The starting design is a nanobody directed at a putative Se/S carrier protein-like domain-containing protein from Carnobacteriaceae, and it meets this target with all three CDR loops.

Target sequence: MINRQHYGILVFESSSAASQAEIKMTEKNWSCRLIPIPEQLSAGCGLVLQLSVGDLKEIKTFITKEAISCDGIYEVKVSKERKKTVSPWKQ

Starting nanobody: QVQLVESGGGLVQAEGSLRLSCLVSGDVDFSFATGWYRQAPGKQREFVARIDFTGKIEYADSVRGRFTISKDNSKKTLYLQMGSLQPEDTAVYYCRLRFLRDYWGQGTQVTVSS

This is the structural model for those sequences.
Amino acid sequence: MINRQHYGILVFESSSAASQAEIKMTEKNWSCRLIPIPEQLSAGCGLVLQLSVGDLKEIKTFITKEAISCDGIYEVKVSKERKKTVSPWKQ
Amino acid sequence: QVQLVESGGGLVQAEGSLRLSCLVSGDVDFSFATGWYRQAPGKQREFVARIDFTGKIEYADSVRGRFTISKDNSKKTLYLQMGSLQPEDTAVYYCRLRFLRDYWGQGTQVTVSS
């Protein structure tokens, strides 16, 4: 279950790469879903993979081991006013 | 202020070599994806090489085996070693850092004469 006010995202080179990663994360039983890239990260369109912040450390180990291409990992916090703040994920 | 500055371009004969550098200044996490792109006159900017968040390296098919991307995290510098250069490699080469947003350098001209 993913917290809608505080979640992680993995950014990929393409929406196709994001979709392939979603399949692999689902096979490992991580809660995940594809969402539009936040405007704070890109003026363009595209998809990123939303995940729980608590899973990110394990997920980073997994993508490194499996050589799954990834351009970056971020945290997203959503205020009561629905304002999103996007920051680099720190472990 | 994040800034990317390319250097190392120039005029070189076919079959020659060049080494491009991209110095990144500012408060960045250099583990995030970075790479090289190029744009020839009248053509769209195209991918050349990149290093992703996990350290995985990828090349365009047209440069595989001839170009080598690398980086020095302590110097915050991205490199592109270009060998066996051909006239088709003539372009402005740009470095890119994908950290919070896309940052691009100003570009460095590479011209390969026959």

Residues are numbered sequentially along each chain, not by an antibody scheme. All structures and effects on binding here are computed, from a model's judgment of the predicted interface, and none is measured.

CDR1 lies against the target strand running from D71 to Y74. CDR2 covers the preceding loop around target C70 and the helix bearing K60, I63 and T64, while its R50 forms salt bridges with target E13 and D71. CDR3 rests on target Y74, S87 and P88. Each design is compared with the parent sequence, meaning the best one so far.

The first design combines F32Y in CDR1 with R98N in CDR3. F32 packs on target G72, Y74 and P88, while R98 forms a salt bridge with target D71 and a hydrogen bond to the F12 backbone. Predicted affinity is higher, and both changes enter the parent sequence. Y32 loses P88 but adds a hydrogen bond to the target's I73 backbone, and N98 trades the arginine's contacts for a bond to the S42 backbone. Either new bond could contribute.

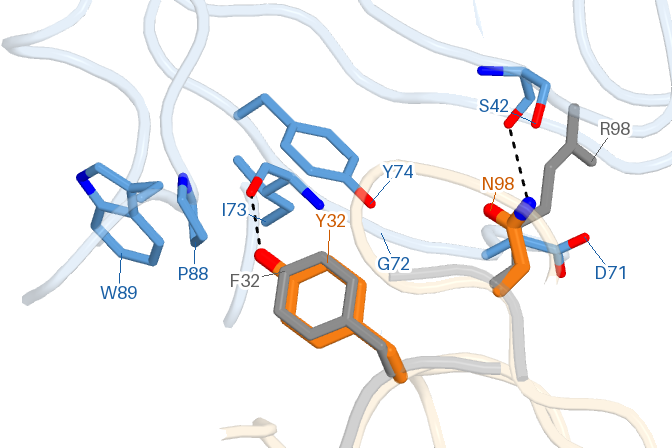
F32Y and R98N near target S42, D71, I73 and Y74, with old side chains in gray, new ones in orange and target residues in blue. Throughout, dashed lines are the polar contacts of just the one model drawn; the discussion ignores those that don't recur across predictions.

D52W and F53R alter neighbors in CDR2. D52 hydrogen-bonds to the backbone of target C70, and F53 packs on K60 and D71 through I73. The pair gives a far lower predicted affinity, and the model finds no reliable pose. Tryptophan may crowd the loop, or arginine may be repelled by target K60.

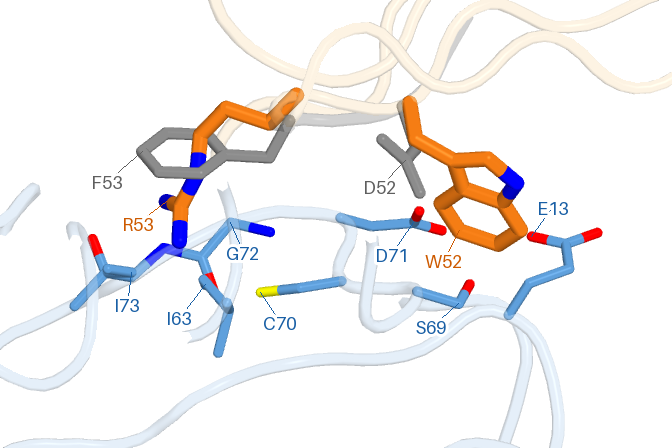
D52W and F53R laid onto the parent's pose, near target S69 through I73.

D52P on its own removes an aspartate that bonds to target C70 but also lies near the like charge of D71. Predicted affinity rises, and proline is carried forward. P52 only grazes the target, yet binder T54 gains hydrogen bonds to the backbone of I68 and C70. Proline probably relieves repulsion and holds CDR2 in a shape suited to those bonds.

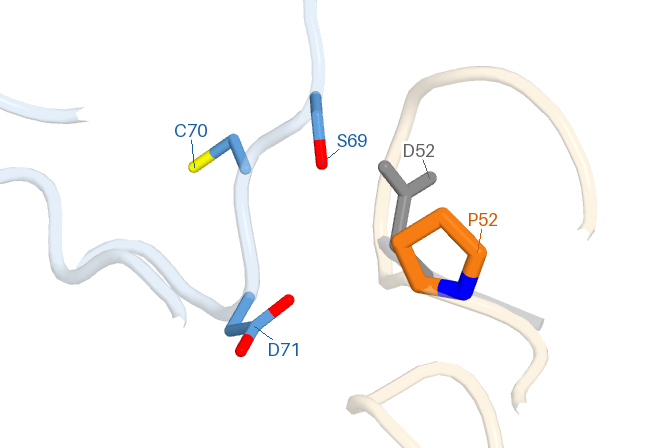
D52P beside target S69, C70 and D71.

A33V enlarges a CDR1 alanine that packs on target D71. This design has lower predicted affinity. Valine packs on the same residue, and binder E58 now lies near the like charge of target E13. A branched side chain may fit poorly here and shift the pose.

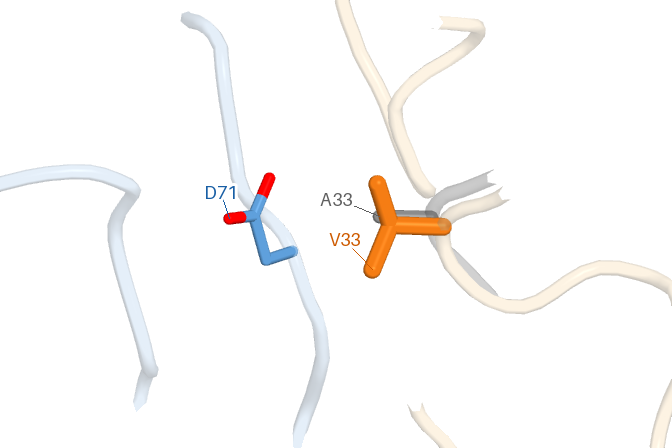
A33V against target D71.

R50G strips away the side chain that pairs with target E13 and D71. Predicted affinity falls sharply. Glycine makes no consistent contact, suggesting that a positive charge between these two carboxylates anchors the interface.

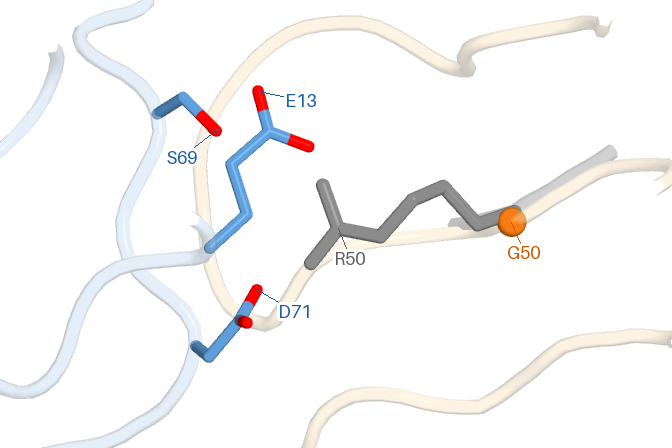
R50G with target E13, S69 and D71.

In CDR3, L100M replaces a leucine that packs on target Y74 and P88 and bonds to Y74 through its backbone. Predicted affinity is essentially unchanged, so leucine stays. Methionine also reaches target L41, V86 and S87, but its flexibility may offset the wider contact.

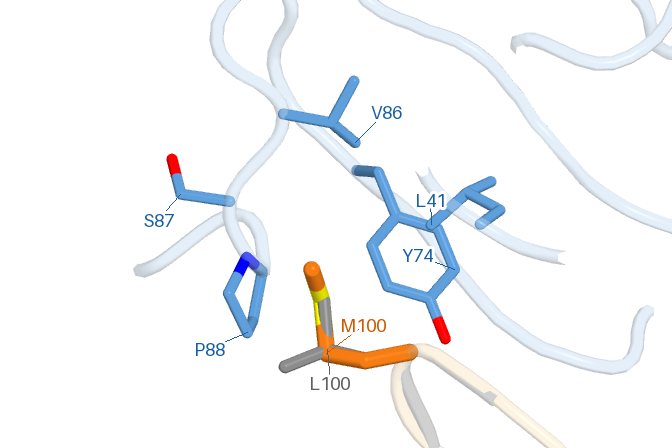
L100M among target L41, Y74, V86 and P88.

The next design pairs R50Y with L100F, changing both the arginine at target E13 and D71 and the leucine on Y74 and P88. The result is lower predicted affinity. F100 extends to target L41, V86 and S87 and makes a backbone bond with S42, whereas Y50 offers only a hydrogen bond to D71. Given R50G, the missing salt bridges are the likelier cause.

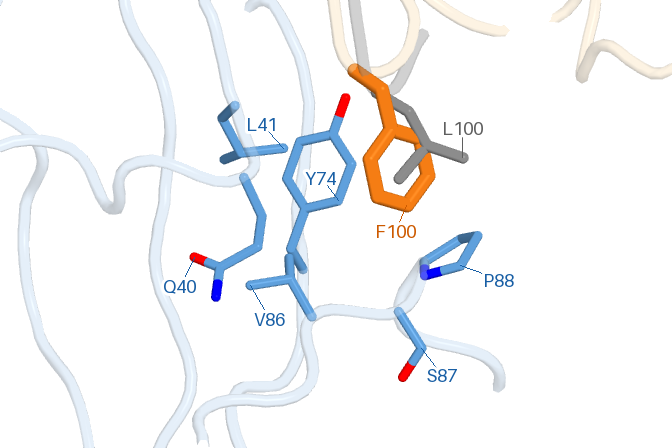
L100F with target L41, Y74, V86 and P88.

P52S and L100I replace the proline that skims target S69 through D71 and the leucine on Y74 and P88. Predicted affinity is much lower. I100 reaches target L41 but no longer packs on Y74, and binder T54 loses its bonds to C70. A looser CDR2 and a poorer fit in CDR3 could both be involved.

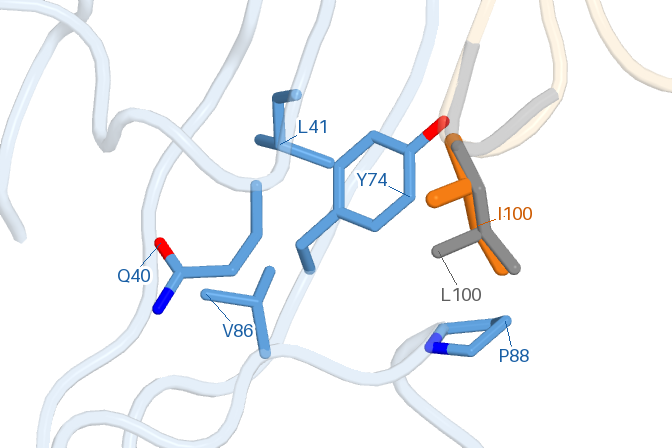
L100I near target L41, Y74 and P88.

R50Y returns with F99L, exchanging the arginine paired with target E13 and D71 and a CDR3 ring that rests on P88. Predicted affinity drops steeply, and no dependable pose emerges. Losing the ring's contact with proline may compound the loss of charge.

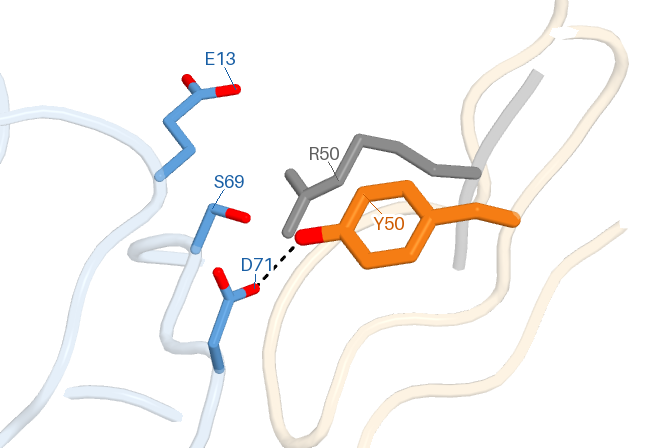
R50Y beside target E13, S69 and D71.

Y32T and T54R change two residues that bond to target backbone. Y32 engages I73 and packs on G72 and Y74, while T54 engages I68 and C70 and packs on I63 and T64. Together they leave predicted affinity far lower, with the binder's placement uncertain. Threonine is probably too short to stand in for tyrosine, and arginine may be too bulky against the helix.

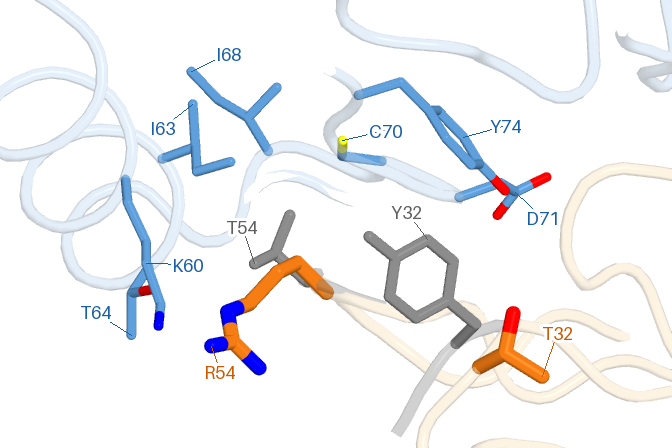
Y32T and T54R with target I63, T64, C70 and Y74.

P52S is next combined with L100G, replacing the proline beside target C70 and deleting the side chain on Y74 and P88. A large fall in predicted affinity follows. G100 retains only the backbone bond to target Y74, and binder T54 again loses its bonds to C70. New contacts from binder Y32 to target P88 and W89 apparently cannot compensate.

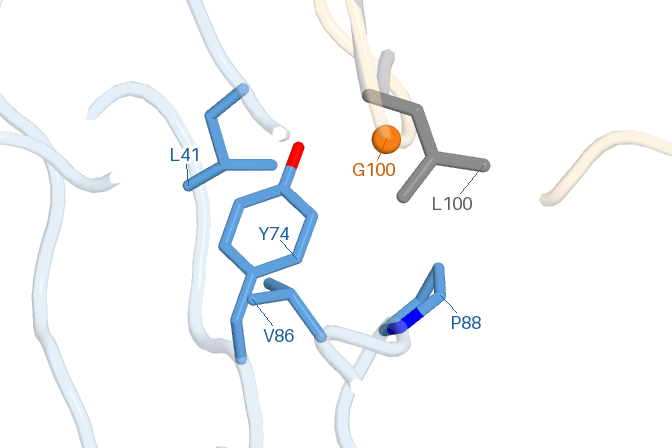
L100G near target L41, Y74, V86 and P88.

Y32R alone swaps the ring that lies on target G72 and Y74 for a flexible, charged chain. Predicted affinity is far lower, and the model cannot place the binder with confidence. Although the acidic target D71 is nearby, this site seems to need a flat aromatic surface more than a charge.

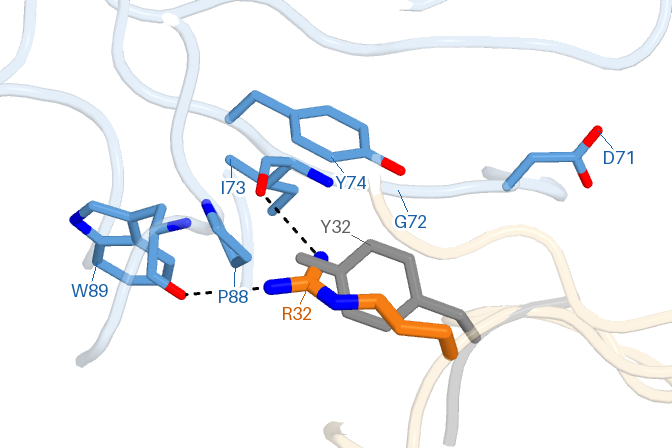
Y32R along target D71 through Y74.

P52T and R101F change two residues with little direct contact, one by target S69 through D71 and the other, in CDR3, by L41. Predicted affinity comes out much lower. Both replacements also just brush the target, but binder T54 loses its bonds to C70. That loss recurs with serine and threonine at 52, supporting a shaping role for proline, although neither is tested alone.

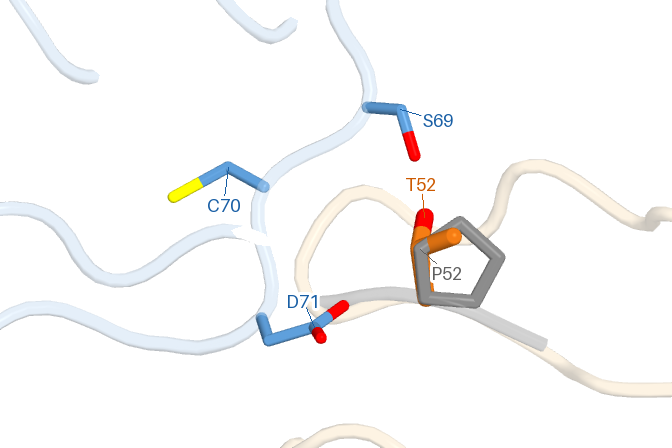
P52T beside target S69, C70 and D71.

Y32N removes the ring from target G72 and Y74, while G55S adds a side chain where CDR2 passes close to A67 through S69. Here predicted affinity is far below the parent's, with no well-defined pose. The missing ring may be explanation enough, so the effect of serine remains unknown.

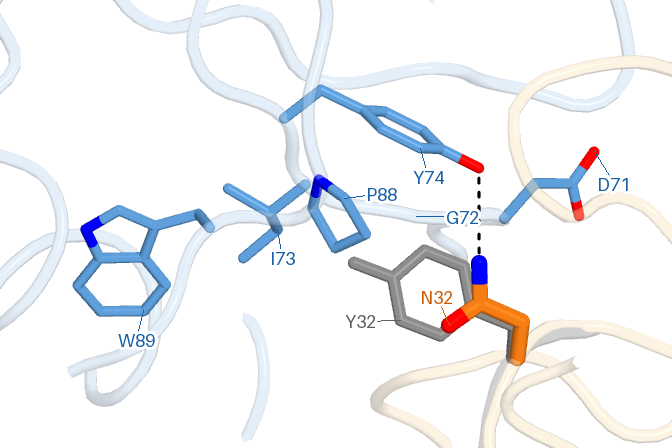
Y32N near target G72, I73 and Y74.

Y32D and F53W replace the tyrosine on target G72 and Y74 and the phenylalanine between K60 and the C70 to I73 stretch. Predicted affinity declines greatly, and the pose is unresolved. Aspartate gives up the ring and may repel target D71, while tryptophan may be too large.

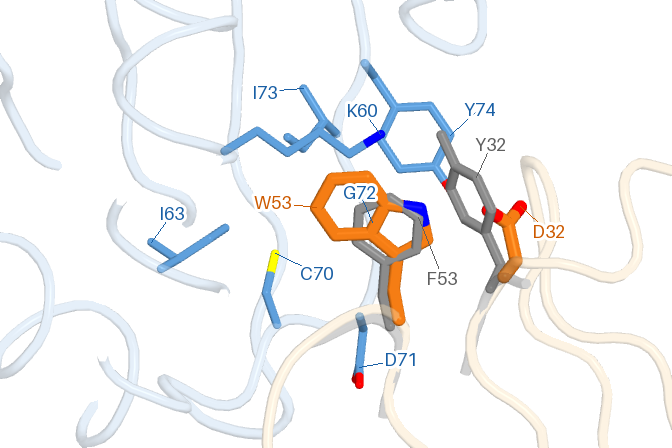
Y32D and F53W with target K60, D71, I73 and Y74.

A33I and F53D alter two residues that both pack on target D71. Their combination has much lower predicted affinity and yields no trustworthy pose. Isoleucine may fit poorly, as valine seems to, and aspartate would put a like charge near D71 in place of nonpolar packing.

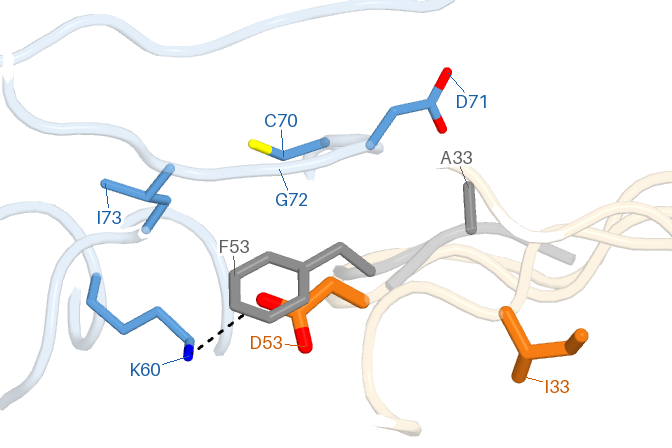
A33I and F53D around target K60 and C70 through I73.

F53M and L100F change the ring on target K60 and C70 through I73 and the leucine on Y74 and P88. Predicted affinity is higher, and both changes are kept. M53 preserves the backbone bond with C70 and the packing on D71 through I73, while binder T54 takes up contact with K60. F100 spreads across target L41, Y74, V86, S87 and P88 and makes a backbone bond with S42. A better-filled hydrophobic patch is a plausible reason, but neither change is tested alone.

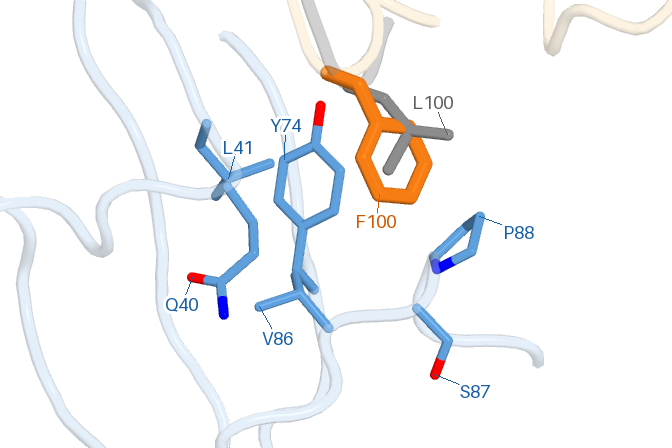
L100F against target L41, Y74, V86, S87 and P88.

This design, carrying F32Y, D52P, F53M, R98N and L100F, is the best overall, with a confidently modelled interface and a far higher predicted affinity than the start.

Final nanobody: QVQLVESGGGLVQAEGSLRLSCLVSGDVDFSYATGWYRQAPGKQREFVARIPMTGKIEYADSVRGRFTISKDNSKKTLYLQMGSLQPEDTAVYYCRLNFFRDYWGQGTQVTVSS

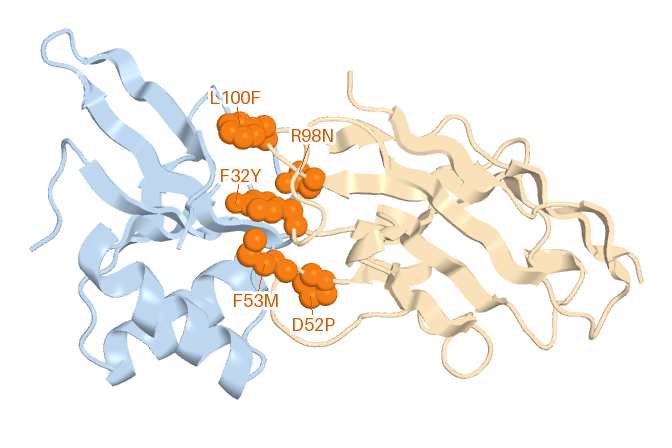
The whole final complex, with the target pale blue, the binder pale orange and side chains that differ from the start as orange spheres.

For this target, the predictions favor a binder that hydrogen-bonds to exposed backbone from I68 to Y74 and packs closely around it. In CDR1, that means an aromatic ring at 32, with tyrosine also able to bond to target I73, and a small alanine at 33. In CDR2, it means arginine at 50 facing the acidic target E13 and D71, proline at 52, a nonpolar methionine or phenylalanine at 53, and threonine at 54. The best CDR3 places N98 by target S42, F99 on P88 and a large hydrophobic side chain, F100, among L41, Y74, V86 and P88. The predictions argue against losing the charge at 50 or the ring at 32, and against branching at 33. Less certainly, since these changes come only in pairs, they also disfavor replacing P52, putting charge or extra bulk at 53 or 54, and using glycine or isoleucine at 100.